The target was a CdiI immunity protein domain-containing protein from Actinomycetes.

Target sequence: MANIDSDGQLVYLARAYFHQDYDLEAPTPIDVVHTFRDDEPPADVELLKEELRSVVASHPSEDELALLWLKEADAAYDPRDDGLTMTEWFRQMLGALSQATG

Starting minibinder: SIEYVRRELEKLKNMIEDLEELLEEIEKQPPEEREEKIKIAKRKLNFFWYNLNSLEEYLEENGLFSPDIVEELEKLRERAKEVRERLKELKRQQ

Predicted complex (target, then binder):
Amino acid sequence: MANIDSDGQLVYLARAYFHQDYDLEAPTPIDVVHTFRDDEPPADVELLKEELRSVVASHPSEDELALLWLKEADAAYDPRDDGLTMTEWFRQMLGALSQATG
Amino acid sequence: SIEYVRRELEKLKNMIEDLEELLEEIEKQPPEEREEKIKIAKRKLNFFWYNLNSLEEYLEENGLFSPDIVEELEKLRERAKEVRERLKELKRQQ
Repeated sequence: MANIDSDGQLVYLARAYFHQDYDLEAPTPIDVVHTFRDDEPPADVELLKEELRSVVASHPSEDELALLWLKEADAAYDPRDDGLTMTEWFRQMLGALSQATG
Repeated sequence: SIEYVRRELEKLKNMIEDLEELLEEIEKQPPEEREEKIKIAKRKLNFFWYNLNSLEEYLEENGLFSPDIVEELEKLRERAKEVRERLKELKRQQ
């Protein structure tokens, strides 16, 4: 399993955007990711995309992704509460970041 | 260490004070000049959340939570929520 970069953009997304009150910022968790895409420098968005691609390419188990997102990155949002697998959530984040910002 | 915790708490206090001052500055400017400073304030607020949550993780990992630290963090959270609400209002006024 790839090591999380504690100074990387994934940890930043989790702690800065998916904090305890994340649901007050946007209607859905994926809209929180859209906010990151729209508000952060394009270079940092590309870094996050690279981190997510690396994680997905390592073929992690559901438990490894849950540990990565919920414990190591410390996100307050658990995608499994919405009926998503962790793999589906990571791919949704990558998809959202890969869409043009209008 | 407790010295690291005290330094980080002071950093968080300074960050929120800087944000509160920036909001006052934004309110004094005409609406067409506000957009860039509102973006700056939003990024500073995001960085505040990042640092606060990183400190809470450190406190948990090292068993350093105390009632006083919890109370200080809650006060900082309340100030940050007020900054957030004020930023939303300023954005709507654009």

All structures and binding outcomes here are predictions from modeled interfaces, not measurements.

## Design 1: K42Y

The binder's Lys42, on helix 2, formed a salt bridge with the target's Asp39. The calculation disfavored tyrosine in its place, and the starting design remained the baseline. Tyr42 made no steady contact with the target, so the substitution probably gave up a charge pair for nothing in return.

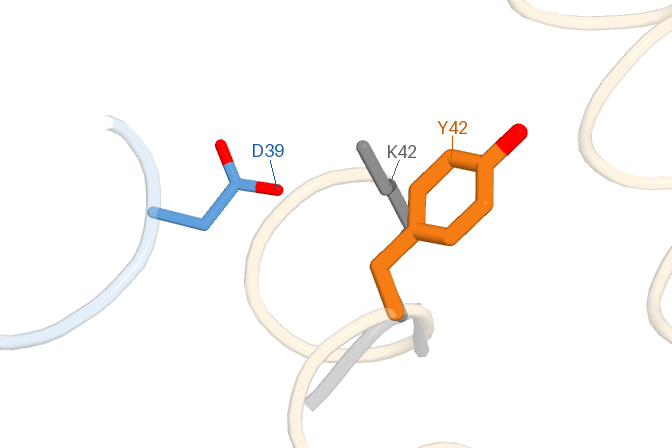
K42Y beside the target's Asp39, with the old side chain in gray, the new one in orange and target residues in blue. Throughout, dashed lines are the polar contacts of just the one model drawn; the text counts only contacts that most of the models share.

## Design 2: W49L

Trp49, also on the binder's helix 2, packed against the target's Ala16 and His19. Leucine was disfavored and was not kept. The model could not place this variant with confidence, so its contacts were unknown. Leucine may be too small to cover the surface that the broad indole ring did.

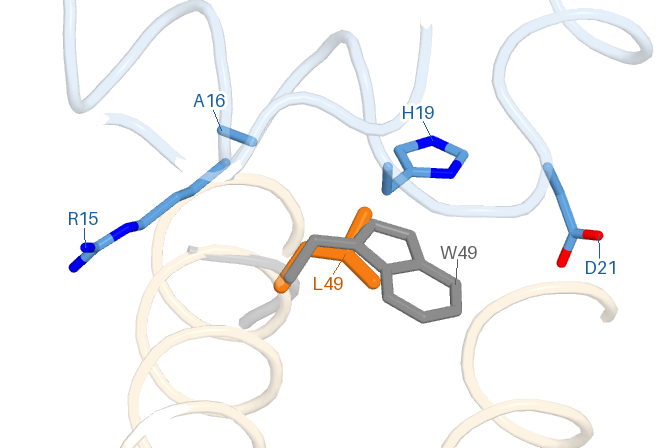
W49L with the target's Arg15, Ala16, His19 and Asp21.

## Design 3: S54T

The binder's Ser54, on helix 2, hydrogen-bonded to the target's Arg15. The calculation was indifferent to threonine, so serine stayed. Thr54 made the same bond, and its extra methyl group apparently neither helped nor hindered.

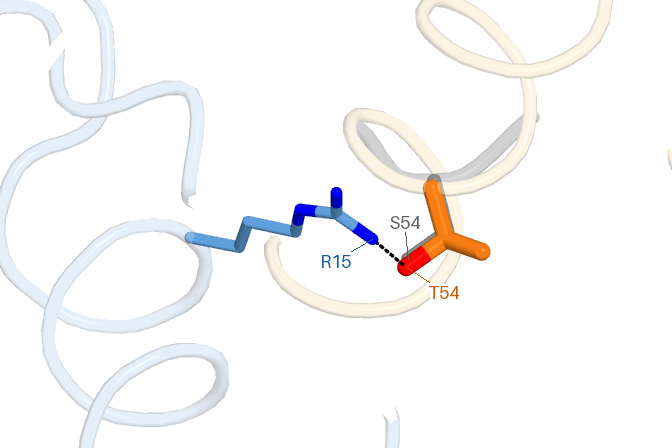
S54T beside the target's Arg15.

## Design 4: N53T

Asn53, on the binder's helix 2, lay against the target's Arg15 and hydrogen-bonded to its backbone. Threonine was favored by the calculation, and this design became the baseline. Thr53 preserved both interactions and also packed on the target's Asp74, as did the binder's Glu57. The compact, branched side chain probably fitted more closely while still supplying a hydrogen-bonding group.

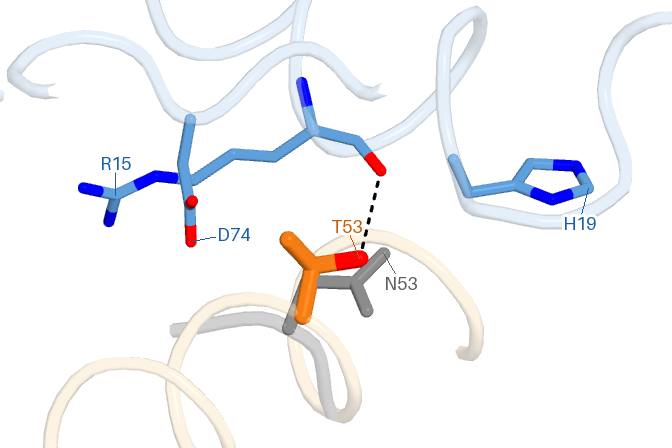
N53T with the target's Arg15, His19 and Asp74.

## Design 5: Y50L

The binder's Tyr50 reached from helix 2 to the target's Tyr12, Arg15 and Ala16. Leucine was neither favored nor disfavored, and the baseline stood. Leu50 held on to Tyr12 and Arg15 but lost Ala16, while the binder's Asn46 and Phe47 came to rest against Tyr12. These neighbors may have compensated for the smaller side chain.

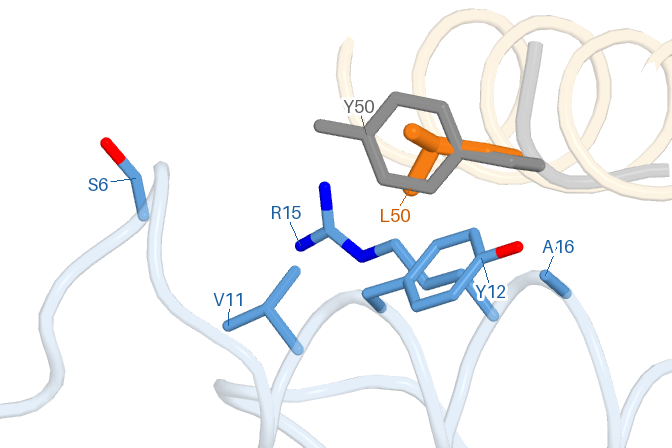
Y50L with the target's Tyr12, Arg15 and Ala16.

## Design 6: R84L

Arg84, on the binder's helix 3, packed on the target's Leu24 and Glu25, with a hydrogen bond to the backbone of the first and a salt bridge to the second. The calculation strongly favored leucine, which joined Thr53 in the baseline.

Leu84 kept only the packing. Elsewhere on the binder, Lys42 switched its salt bridge from Asp39 to Glu25, Trp49 gained a hydrogen bond to His19, and Lys81 settled against Leu24. A nonpolar partner likely suited the target's Leu24 better, and removing arginine may have freed Glu25 to pair with Lys42.

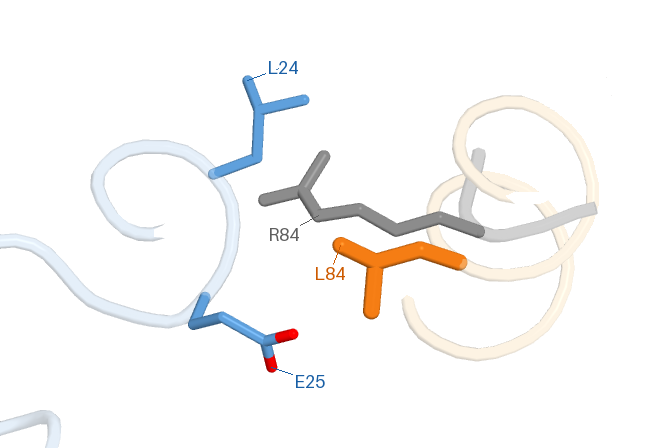
R84L against the target's Leu24 and Glu25.

## Design 7: R43E

In the baseline, the binder's Arg43, on helix 2, rested on the target's Pro41. Glutamate was strongly disfavored and was dropped. No reliable bound arrangement emerged for this variant. The target's Asp39 and Glu40 directly precede Pro41, so repulsion from this acidic stretch was a plausible cause.

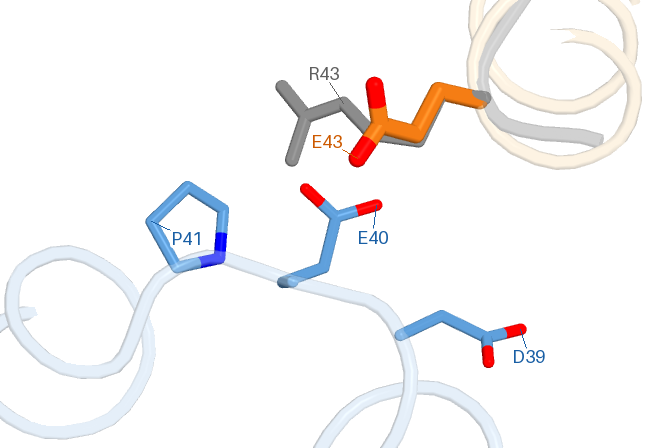
R43E, laid onto the earlier design's pose, near the target's Asp39, Glu40 and Pro41.

## Design 8: K81H

Lys81, on the binder's helix 3, packed on the target's Asp21 and Leu24 and formed a salt bridge with Asp21. The calculation strongly disfavored histidine, so lysine remained. His81 still touched both residues, with a hydrogen bond replacing the salt bridge. A shorter, mostly neutral side chain may suit this acidic site less well, though so modest a change in contacts did not explain the size of the penalty.

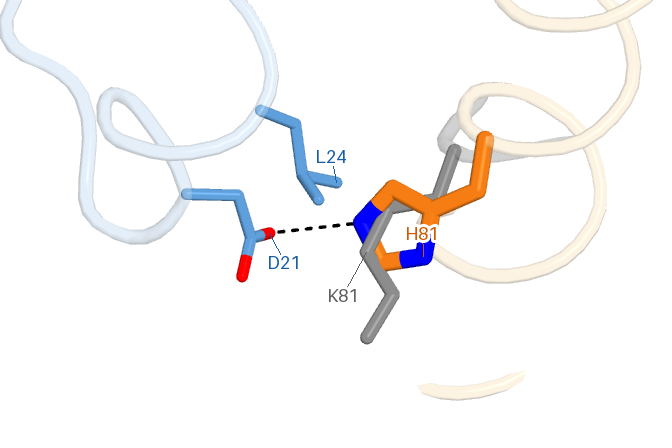
K81H with the target's Asp21 and Leu24.

## Design 9: N46S

The binder's Asn46, on helix 2, packed on the target's Tyr17 and hydrogen-bonded to it. Serine made no real difference to the calculation and was not adopted. Ser46 kept the packing without the bond, while the binder's Phe47 gained a backbone hydrogen bond with the target's Tyr12. The bond to Tyr17 seemed dispensable, or at least replaceable.

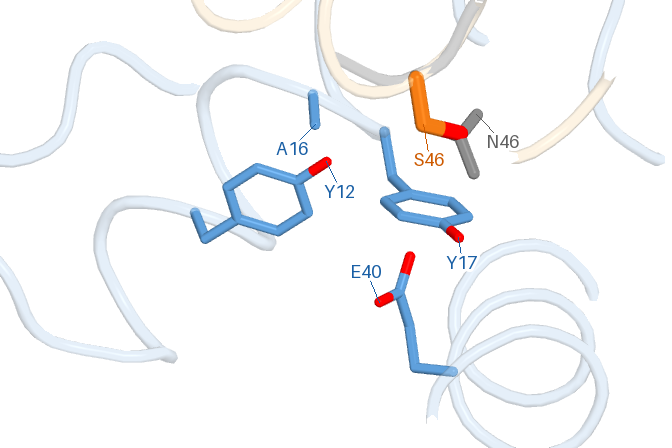
N46S with the target's Tyr12, Ala16, Tyr17 and Glu40.

## Design 10: N46Y

Here the same asparagine, with its contacts to the target's Tyr17, became tyrosine. The design came out level with the baseline, which was retained. Tyr46 packed on Tyr17 and Asp39 and hydrogen-bonded to Asp39. Meanwhile the binder's Lys42 moved from Glu25 back to Asp39, and Lys81 lost its salt bridge with Asp21. Gains and losses may have canceled out.

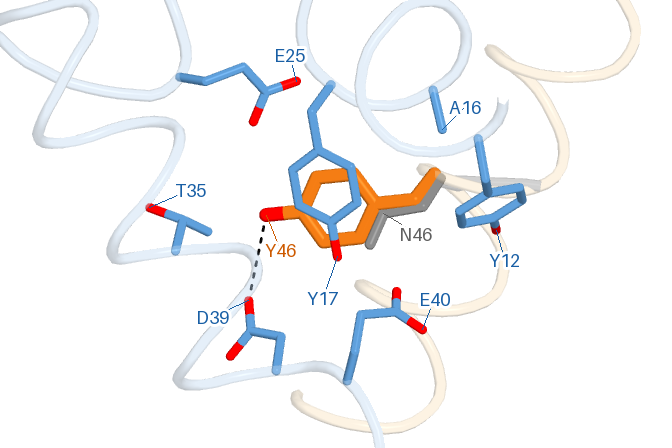
N46Y with the target's Tyr17, Glu25 and Asp39.

## Design 11: R77Q

Arg77, on the binder's helix 3, hydrogen-bonded to the target's Gln20. Glutamine was disfavored by the calculation, leaving the baseline unchanged. Gln77 only grazed Gln20, and the binder's Lys81 lost its salt bridge with Asp21, although Trp49 now packed on that aspartate. Arginine's reach and positive charge probably both suited this loop.

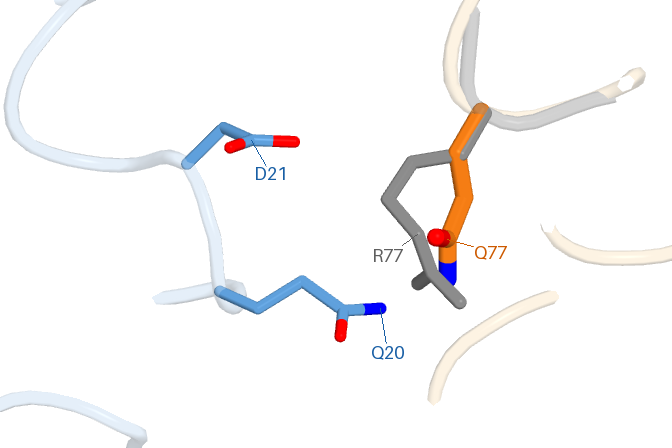
R77Q with the target's Gln20 and Asp21.

## Design 12: F47V

The binder's Phe47, on helix 2, made only glancing contact with the target's Tyr12. The calculation showed no preference between valine and phenylalanine, so the original stayed. Val47 was equally peripheral, suggesting that the ring contributed little. The binder's Lys42 regained its salt bridge with Asp39 without evident benefit.

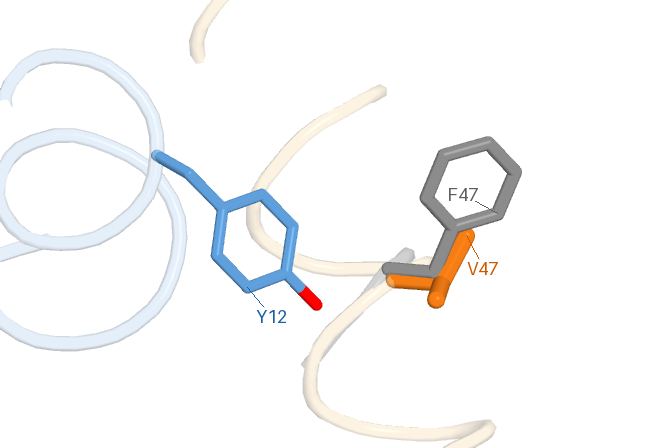
F47V beside the target's Tyr12.

## Design 13: E56K/E57L

Two glutamates on the binder's helix 2 changed together. Glu56 had only brushed the target's Gln20, and Glu57 had sat close to the like-charged Asp74. The pair was favored and carried forward as the new baseline.

Lys56 hydrogen-bonded to Gln20, and Leu57 packed on Asp74. The binder also gained a Lys42 salt bridge and an Asn46 hydrogen bond to Asp39, plus a backbone hydrogen bond between Phe47 and Tyr12. It lost the links from Trp49 to His19 and Arg77 to Gln20, both hydrogen bonds, and the Lys81 salt bridge with Asp21. Less negative charge facing an acidic target was a likely reason for the gain, but neither substitution was tried alone.

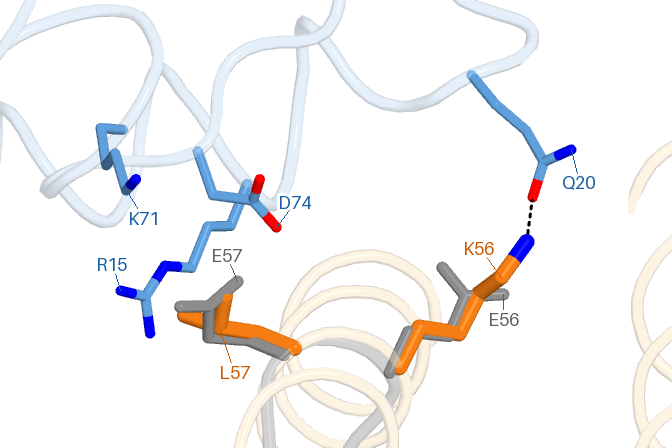
E56K/E57L with the target's Arg15, Gln20, Lys71 and Asp74.

## Design 14: Y50F

The binder's Tyr50 still packed on the target's Tyr12, Arg15 and Ala16. Removing its hydroxyl left the prediction essentially unchanged, and tyrosine was kept. Phe50 touched the same residues. Together with the leucine result, this suggested that the position needed nonpolar bulk more than a hydroxyl or a ring.

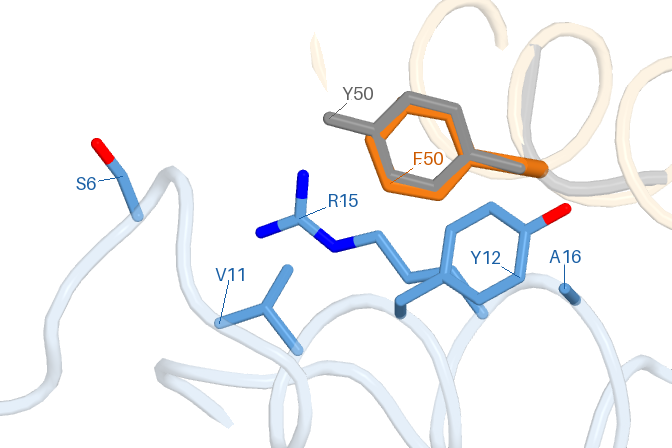
Y50F with the target's Tyr12, Arg15 and Ala16.

## Design 15: N46H/Y50F

The binder's Asn46 now hydrogen-bonded to the target's Tyr17 and Asp39, while Tyr50 covered Tyr12, Arg15 and Ala16. Replacing both was neutral in the calculation, and the baseline held. His46 packed on Ala16 and Tyr17 and hydrogen-bonded to Tyr17 and Glu25, and Phe50 packed as tyrosine had. The binder's Lys42 lost its salt bridge with Glu25, so histidine may simply have displaced one interaction with another.

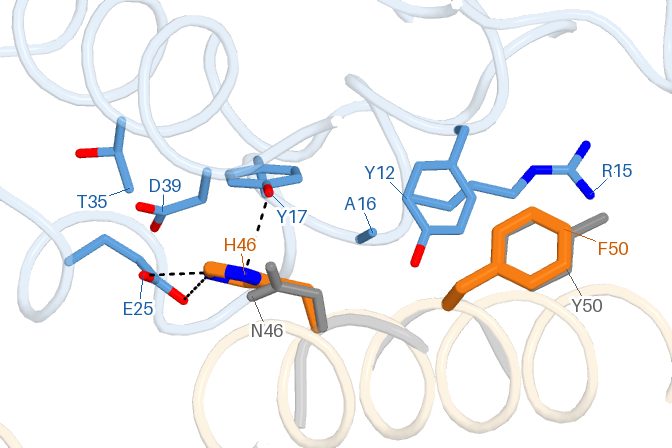
N46H/Y50F with the target's Tyr12, Arg15, Ala16, Tyr17, Glu25 and Asp39.

## Design 16: N46H/S54T

This design changed the binder's Asn46, bonded to the target's Tyr17 and Asp39, along with Ser54, bonded to Arg15. The calculation neither favored nor disfavored the pair, and it was not kept. His46 repeated its contacts with Ala16, Tyr17 and Glu25, the binder's Lys42 again lost Glu25, and Thr54 preserved the bond to Arg15. Both substitutions appeared to be even exchanges.

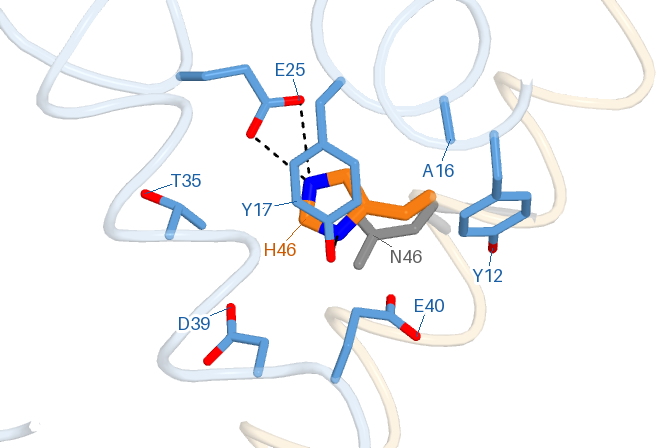
N46H with the target's Ala16, Tyr17, Glu25 and Asp39.

## The best design and what the target wants

Design 13 was the best overall, carrying N53T/E56K/E57L/R84L. The calculation strongly favored it over the start, and its interface was predicted with confidence.

Final sequence: SIEYVRRELEKLKNMIEDLEELLEEIEKQPPEEREEKIKIAKRKLNFFWYNLTSLKLYLEENGLFSPDIVEELEKLRERAKEVLERLKELKRQQ

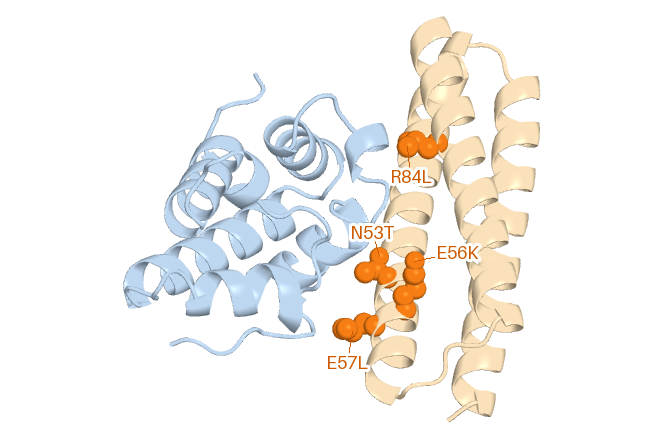
The final complex, with the target in pale blue, the binder in pale orange and the side chains that differ from the start as orange spheres.

On the binder's helix 2, the predictions favored a core of Trp49 against the target's Ala16 and His19, and Thr53 bonded to the backbone of Arg15. Beside these, position 50 accepted tyrosine, phenylalanine or leucine, and position 54 either small hydroxyl side chain. On helix 3, leucine at 84 against the target's Leu24 and Glu25 gave the largest predicted gain, despite replacing a salt bridge and a hydrogen bond.

Around these positions, the predictions favored long, positive side chains facing the target's acidic residues. In the final model, the binder's Lys42 paired with Glu25 and Asp39, Arg43 with Glu40, and Arg77 with Asp21, while Lys81 lay across Asp21 and Leu24. Lys56 near Gln20 and Leu57 against Asp74 were favored as a pair. Positions 46 and 47 tolerated every substitution tried, and extra contacts at 46 brought no predicted gain.

The predictions argued against acidic side chains facing the target's acidic loops, especially at binder position 43, against shrinking Trp49, and against trading the positive residues at 42, 77 and 81 for neutral ones.